# Fitting a nanobody to a Bradyrhizobium DUF768 protein

An arginine on one of the target's helices sits at the heart of this site, with acidic residues nearby. The target is a DUF768 domain-containing protein from Bradyrhizobium, and the binder is a 115-residue nanobody. All structures and binding effects here come from computation, with nothing measured.

Target sequence: MPTTTREYINFWVENSVHAAEQYGMPGASQSVDVLVDRLAEGAKTQNIPREALEKAVGDLKQYIEGKLATANRIEQDRRK

Starting nanobody: QVQLQESGGGLVQPGGSLRLSCAASGSISSLFEMGWYRQPPGKQREWVATIFPTGRTLYADSVKGRFAISRDNAKNTVYLQMNDLKPEDTAVYYCNALSLYSRSWGQGTQVTVSS

The two are predicted to dock like this:
């Protein structure tokens, strides 16, 4: 249950950022720019401005890129 | 807990239209977003569209301009109007809601676009 900026970010990423190549095919809907927009728009409903998100985790695009890369690596390792 | 119930799927010819519905019930007072994902045959589940409490909508590039998500707040129901359907839109479509407590998924409704 998200109650702080960092908790919101962690919760949202866990539920929204997926491996692009799960099950052998890329997921076309996981553009980093779209993911950043979704994260930030949801944060507004929790009274968390974009500045607060960036204060918590740094550059949002870079942060989301890292999370996507991690998800892809985990999925790739599962296949081996 | 949030319960989601989808309806409106079916078989349709290319170029046709369908409207999916997703009724939310239960502990719905603090939803952050609602939306749709889909899982095409043999592929991973992919995001399709999201609607926020503010009314703002966001779409995957592959459906932008053809699909429209909307919400009836009085009924806690989200709709996905799908126009100009193509064979690549064939998938199980899942309704999704994010609340303060968890992300909830519907059971899915099959959409098949075939000549």

Residues are numbered sequentially along each chain, not by an antibody scheme. Edited residues always belong to the nanobody, and the partners they touch belong to the target. Each mutant is made from, and compared with, the best design so far, called the parent.

## Mutant 1

In CDR2, Phe52 rests on the target's Arg38, Glu41 and Gly42. In CDR3, Ser99 grazes Phe11, while Arg103 hydrogen-bonds to Asn15 and Ser16 near the like-charged Arg38. With Phe52Leu, Ser99Ile and Arg103Ile, would the complex be more or less stable?

Less stable, by prediction. No reliable pose emerges, so contacts cannot explain the loss.

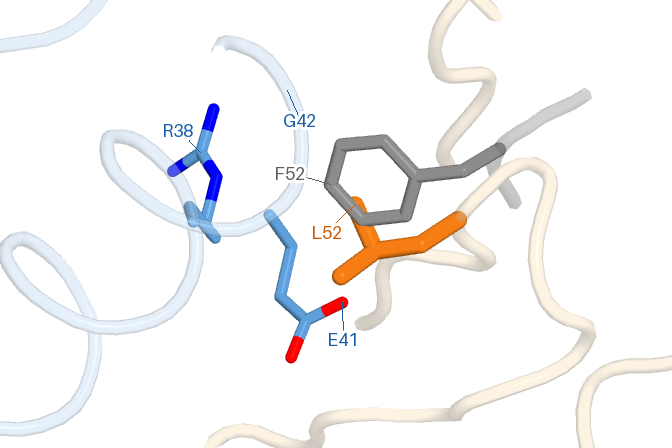
Phe52Leu beside the target's Arg38, Glu41 and Gly42, with the old side chain gray, the new one orange and target residues blue. The close-ups each come from a single predicted structure, whose polar contacts are dashed; some don't hold up in repeat predictions, and the text doesn't count them.

## Mutant 2

Leu58 in CDR2 lies against the target's Asp37 and Arg38, and Tyr101 in CDR3 brushes Met1. What is the verdict on Leu58Phe with Tyr101Phe?

Strongly beneficial in the prediction, making this the parent. Phe58 keeps both partners and adds Glu41, while Phe101 has no lasting contact. The ring plausibly covers more of the helix, though the edits are not separated.

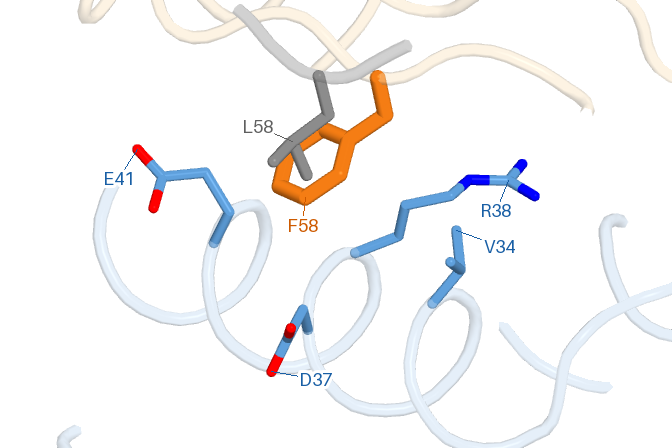
Leu58Phe with the target's Val34, Asp37, Arg38 and Glu41.

## Mutant 3

Thr50 in CDR2 skims the target's Arg38. In CDR3, Leu98 sits on Phe11 and Asn15, and Leu100 on Tyr8. Assume Thr50Ile, Leu98Ile and Leu100Met are introduced. Is binding predicted to drop?

Yes, steeply. Ile50 presses on Arg38 and Met100 on Phe11, but Ile98 leaves its partners. The pose shifts, and the nanobody's Glu33 loses its hydrogen bond to Trp12, suggesting that the new shapes unseat the binder.

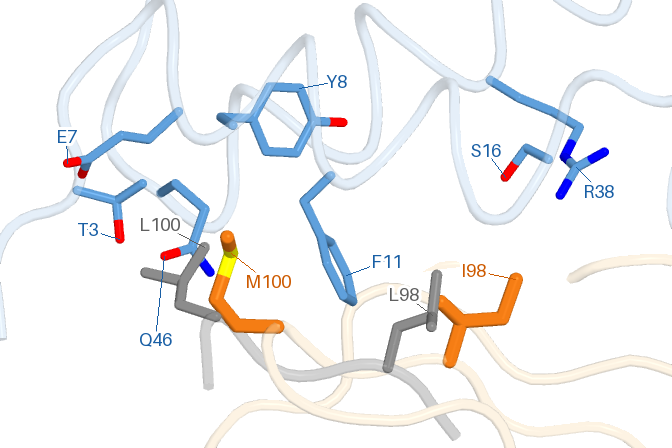
Leu100Met and Leu98Ile near the target's Tyr8, Phe11, Ser16 and Arg38.

## Mutant 4

Phe32 in CDR1 touches the target's Tyr8, Phe11 and Gln46. Arg56 in CDR2 forms a salt bridge with Glu41, and Phe101 has no regular partner. Is there any binding penalty from Phe32Ile, Arg56Lys and Phe101Tyr?

None; the prediction is a bonus, and this becomes the parent. Ile32 settles on Gly42, Lys56 touches Glu41 without the salt bridge, and Tyr101 reaches Met1. Glycine leaves the helix surface exposed, which may suit a compact hydrophobic neighbor, but no edit can claim sole credit.

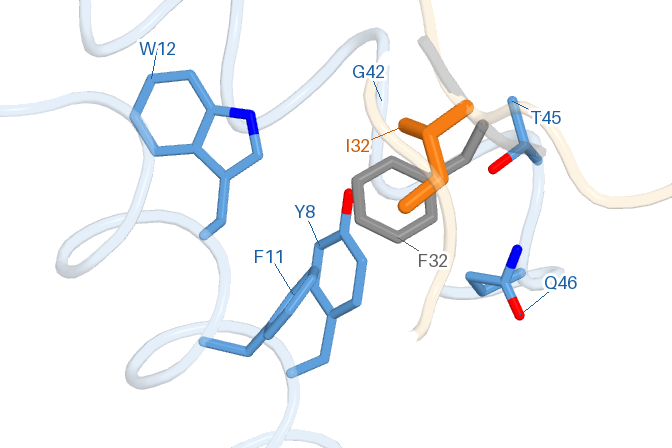
Phe32Ile among the target's Tyr8, Phe11, Gly42 and Gln46.

## Mutant 5

Ile32 now meets the target's Gly42, Phe52 spans Arg38, Glu41 and Gly42, and Ser99 grazes Phe11. Would Ile32Thr, Phe52Leu and Ser99Arg make the complex more or less stable?

The modelled complex is much less stable. Thr32 moves to Gln46, Leu52 holds only Glu41, and Arg99 still hardly reaches Phe11. Leaving Gly42 uncovered by both 32 and 52 may be the cost.

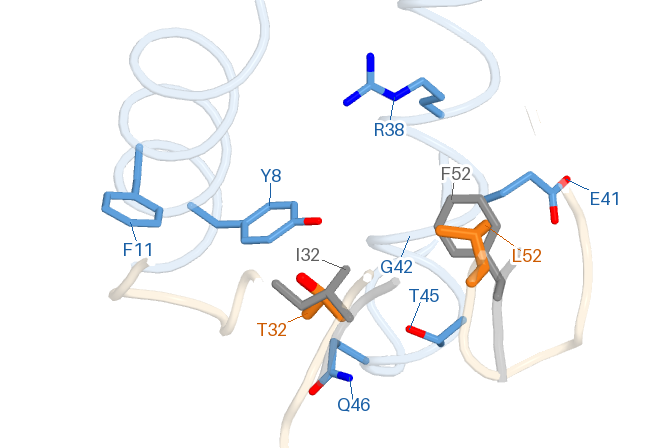
Ile32Thr and Phe52Leu around the target's Arg38, Glu41, Gly42 and Gln46.

## Mutant 6

Ile32 covers the target's Gly42, Thr54 in CDR2 hydrogen-bonds to Glu41, and Phe58 lies along Val34, Asp37, Arg38 and Glu41. How should we judge Ile32Val, Thr54Leu and Phe58Trp?

As highly detrimental to predicted binding. Val32 keeps Gly42, but Leu54 has no hydroxyl to offer Glu41, and Trp58 retains only Asp37 and Arg38. The larger ring perhaps fits this stretch poorly.

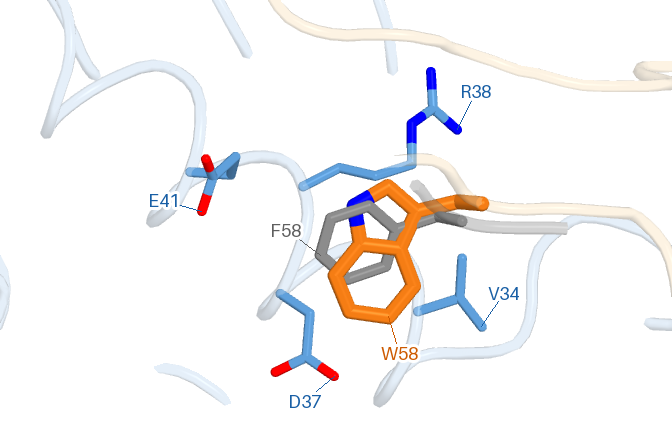
Phe58Trp against the target's Val34, Asp37, Arg38 and Glu41.

## Mutant 7

Ile32 sits on the target's Gly42, Ser99 skims Phe11, and Arg103 bonds to Asn15's backbone and Ser16. Suppose we make Ile32Asn, Ser99Val and Arg103Gln. Is binding expected to fall?

Yes, it is predicted to fall. Asn32 hydrogen-bonds to Tyr8, Thr45 and Gln46, Gln103 bonds to Asn15, and Val99 has no dependable contact. The new bonds may not repay the cost of stripping water from polar groups.

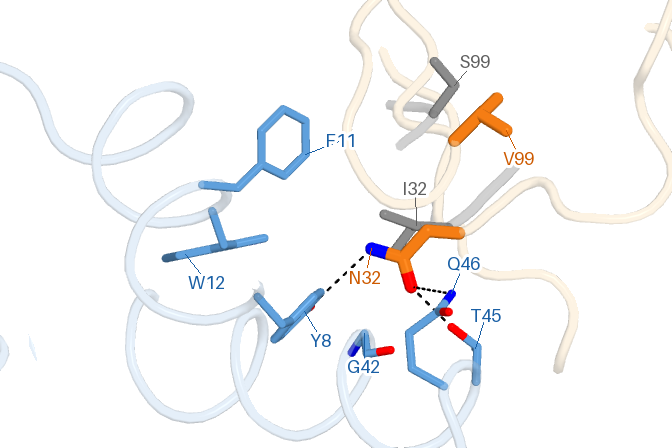
Ile32Asn and Ser99Val near the target's Tyr8, Phe11, Thr45 and Gln46.

## Mutant 8

Phe58 lines the target's helix from Val34 to Glu41, Leu100 touches Met1, Pro2 and Gln46, and Ser102 in CDR3 brushes Phe11 and Asn15. Do Phe58Pro, Leu100Tyr and Ser102Ala carry a binding penalty?

Yes, a predicted penalty. Pro58 only grazes Arg38, Tyr100 keeps Met1 and Pro2, and Ala102 stays peripheral. Losing the broad ring at 58 is a likely contributor.

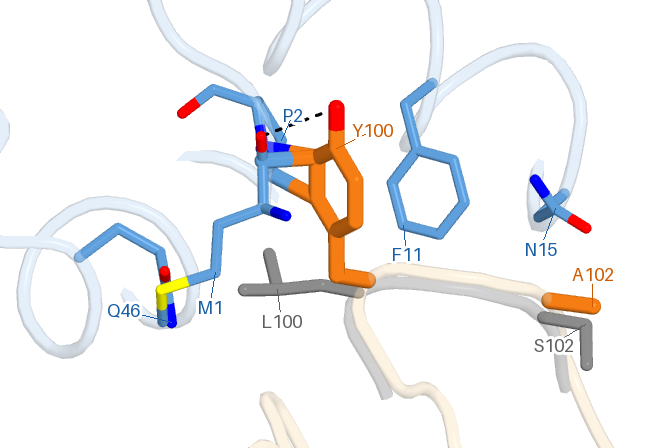
Leu100Tyr and Ser102Ala with the target's Met1, Pro2, Phe11, Asn15 and Gln46.

## Mutant 9

Ile32 and Phe52 share the target's Gly42, Phe52 also covers Arg38 and Glu41, and Arg103 bonds to Asn15 and Ser16. With Ile32Tyr, Phe52Trp and Arg103Trp, does stability rise or fall?

Predicted stability falls sharply, and no trustworthy pose remains. These large rings could crowd the interface, but there are no contacts to confirm it.

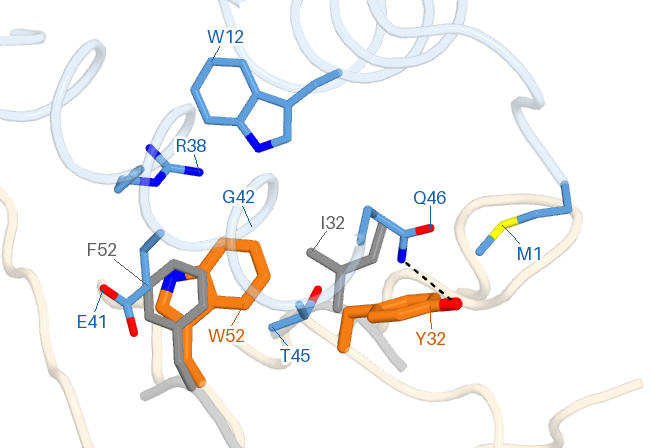
Phe52Trp and Ile32Tyr near the target's Trp12, Arg38, Glu41 and Gly42.

## Mutant 10

Leu98 rests on the target's Phe11 and Asn15, and Leu100 on Met1, Pro2 and Gln46. What is the verdict on Leu98Glu with Leu100Ile?

Very detrimental, as computed. Glu98 only skims Trp12, Asn15 and Ser16, while Ile100 moves to Thr3 and Tyr8. A carboxylate is probably a poor replacement for leucine against the Phe11 ring.

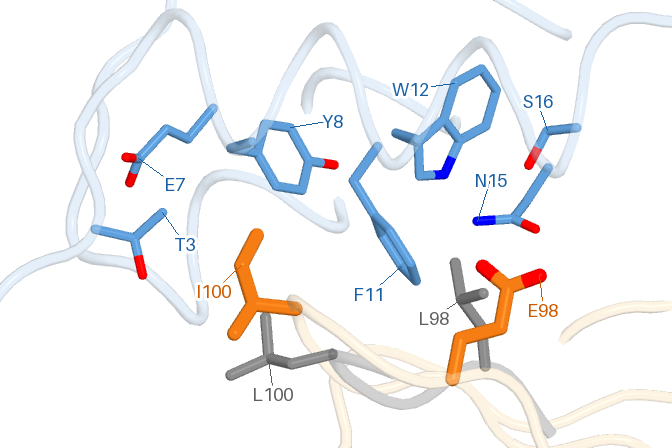
Leu100Ile and Leu98Glu by the target's Thr3, Tyr8, Phe11, Trp12 and Asn15.

## Mutant 11

Phe52 and Phe58 both cover the target's Arg38 and Glu41, with Gly42 also under the first and Val34 and Asp37 under the second. Ser99 grazes Phe11. Assume Phe52Met, Phe58Met and Ser99Tyr go in. Is binding predicted to drop?

Yes, the model expects a drop. Met52 keeps only Glu41, Met58 loses Val34, and Tyr99 remains marginal. Flexible methionines seem to cover this helix less well.

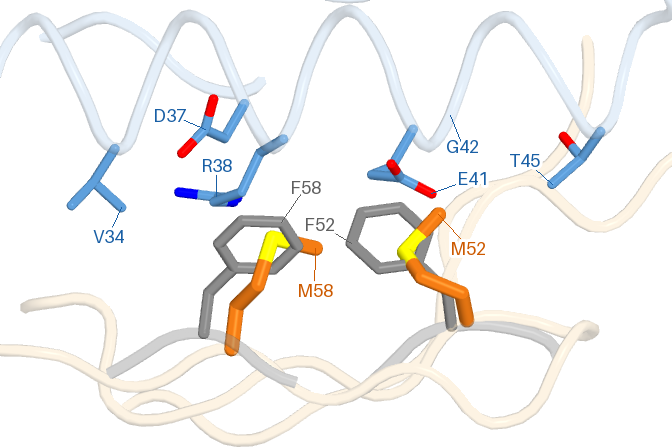
Phe58Met and Phe52Met along the target's Val34, Asp37, Arg38, Glu41 and Gly42.

## Mutant 12

Ser99 hardly meets the target's Phe11, while Leu100 contacts Met1, Pro2 and Gln46. Is there any binding penalty from Ser99Pro and Leu100Ile?

Yes, a heavy one is predicted. Pro99 still only brushes Phe11, and Ile100 keeps just Met1. Contacts explain little here; proline followed by a β-branched residue may strain the loop.

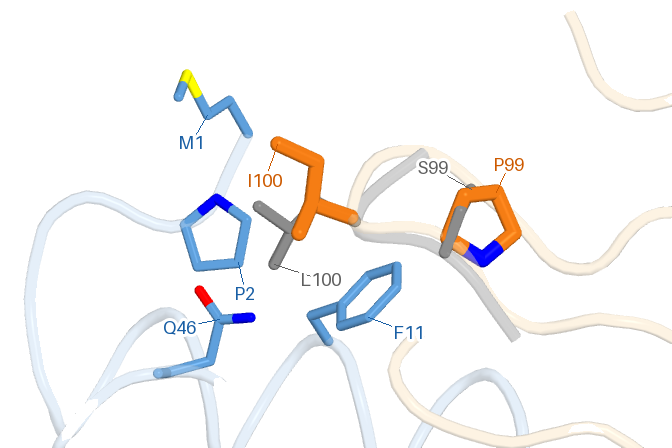
Leu100Ile and Ser99Pro beside the target's Met1, Pro2, Phe11 and Gln46.

## Mutant 13

Leu100 again starts on the target's Met1, Pro2 and Gln46, and Arg103 on Asn15 and Ser16, close to Arg38. Would Leu100Pro and Arg103Ser leave the complex more or less stable?

About equally stable in the model, so the parent stays. Pro100 just reaches Gln46, and Ser103 skims Phe11 and Asn15. The lost contacts may be dispensable, or relief from repulsion by Arg38 may offset them.

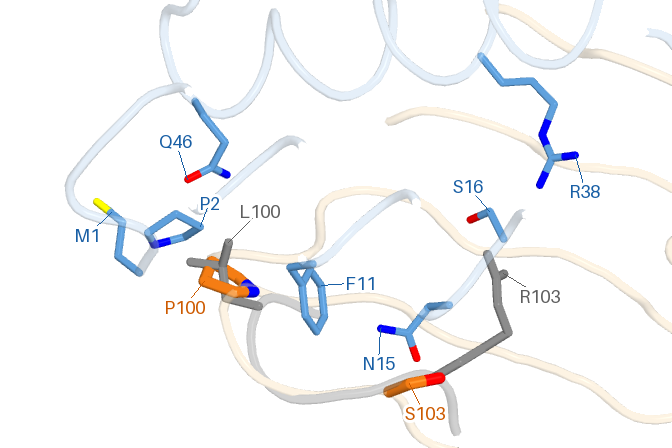
Leu100Pro and Arg103Ser with the target's Met1, Asn15, Ser16, Arg38 and Gln46.

## Mutant 14

Leu98 touches the target's Phe11 and Asn15, Leu100 touches Met1, Pro2 and Gln46, and Tyr101 leans on Met1. How do Leu98Ile, Leu100Val and Tyr101Val fare?

They are predicted to be detrimental. Ile98 keeps only Phe11, Val100 only Gln46, and Val101 merely grazes Phe11. As in mutant 3, isoleucine at 98 misses Asn15, hinting that leucine's shape matters.

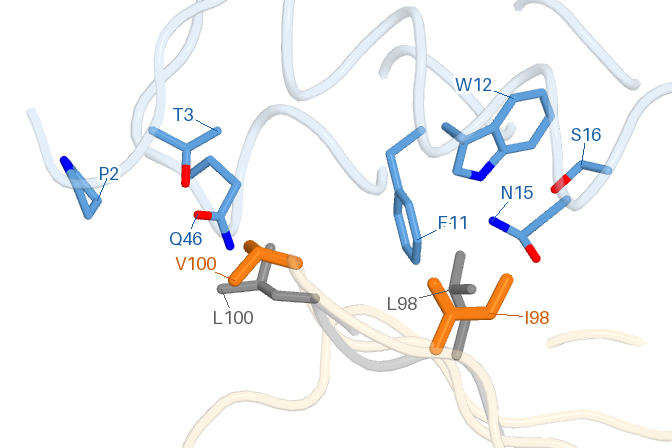
Leu100Val and Leu98Ile near the target's Pro2, Phe11, Asn15 and Gln46.

## Mutant 15

Tyr101 contacts the target's Met1, and Arg103 bonds to Asn15 and Ser16 near Arg38. Suppose Tyr101Phe and Arg103His are introduced. Should binding weaken?

No, it is predicted to stay level, and the parent is kept. Phe101 shifts to Phe11, while His103 rests against Asn15 and hydrogen-bonds to it. These look like even trades.

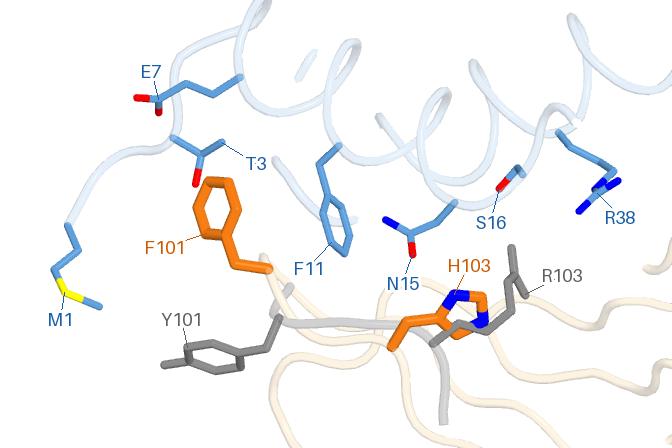
Arg103His and Tyr101Phe with the target's Met1, Phe11, Asn15, Ser16 and Arg38.

## Mutant 16

Thr50 skims the target's Arg38, Leu100 and Tyr101 share Met1, and Leu100 also meets Pro2 and Gln46. Do Thr50Pro, Leu100Tyr and Tyr101Lys cost any binding?

Yes, the predicted penalty is large, even though Tyr100 hydrogen-bonds to Glu7 and Lys101 forms a salt bridge with it. Pro50 still only grazes Arg38, and the nanobody's Trp47 loses Val34. Proline may distort the strand leading into CDR2.

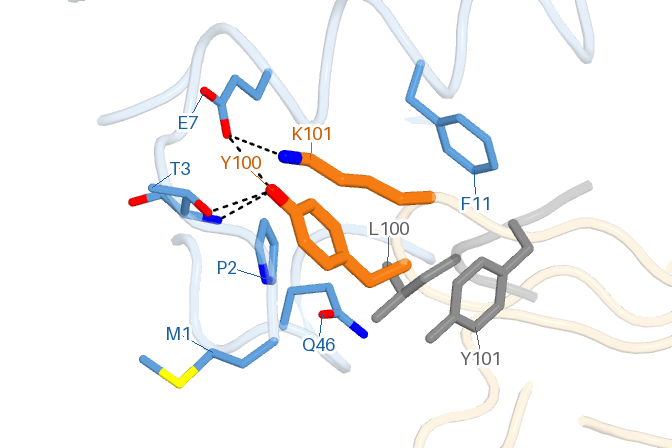
Leu100Tyr and Tyr101Lys around the target's Met1, Pro2, Glu7 and Gln46.

## Mutant 17

Phe52 covers the target's Arg38, Glu41 and Gly42, Ser99 brushes Phe11, and Arg103 bonds to Asn15 and Ser16 near Arg38. With Phe52Leu, Ser99Lys and Arg103Asn, would the complex be more or less stable?

More stable, by prediction, so this becomes the parent. Leu52 holds Glu41 and Gly42, Lys99 stays peripheral, and Asn103 bonds to Asn15 without placing a positive charge near Arg38. The nanobody's Ile32 also gains Tyr8 and Phe11. Phe52Leu appears in the unfavorable mutants 1 and 5 too, so its value probably depends on the accompanying residues.

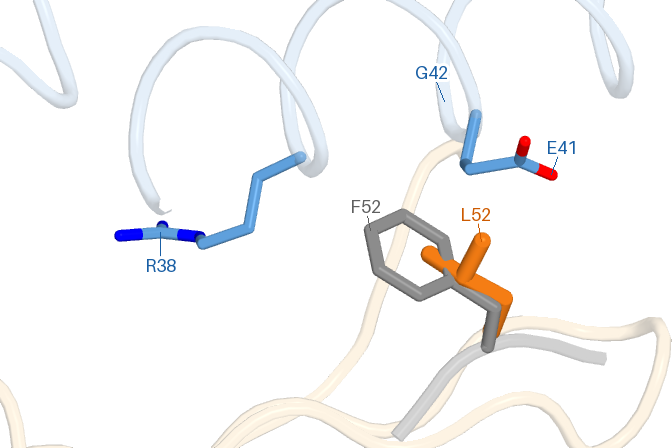
Phe52Leu next to the target's Arg38, Glu41 and Gly42.

## What the predictions favor

Mutant 17 is the best design overall, with a confidently modelled interface and far better predicted binding than the start. It carries Phe32Ile, Phe52Leu, Arg56Lys, Leu58Phe, Ser99Lys and Arg103Asn.

Final nanobody: QVQLQESGGGLVQPGGSLRLSCAASGSISSLIEMGWYRQPPGKQREWVATILPTGKTFYADSVKGRFAISRDNAKNTVYLQMNDLKPEDTAVYYCNALKLYSNSWGQGTQVTVSS

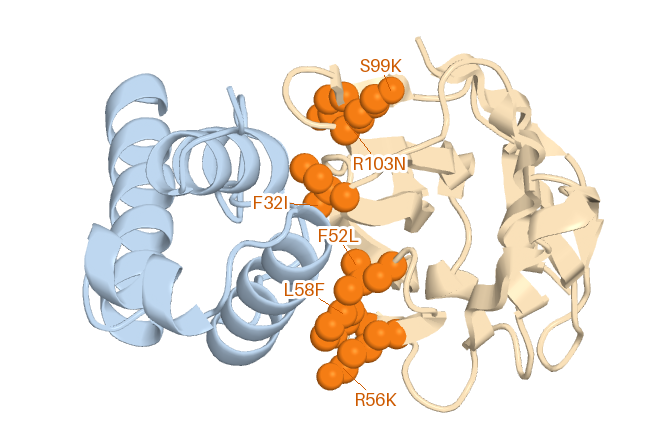
The final complex, with the target pale blue, the binder pale orange and side chains that differ from the start as orange spheres.

Since edits always come in groups, preferences at single positions are inferences. Around the target's Arg38, the predictions favor keeping the nanobody's Glu33 as a salt-bridge partner, with Trp47 and Phe58 lying along the helix. Near Gly42 they favor hydrophobic cover from Ile32 and from leucine or phenylalanine at 52. On the target's other helix, they favor Leu98 against Phe11 and Asn15, and a neutral polar residue such as asparagine at 103 facing Asn15. Position 101 accepts tyrosine or phenylalanine, while 99 contributes little direct contact.

The predictions discourage combinations that replace Thr50, Phe58 or Leu98, put polar residues at 32, add tryptophans, or place β-branched residues at 100. Extra hydrogen bonds and salt bridges do not guarantee a gain, and this target appears to reward well-fitted packing more consistently.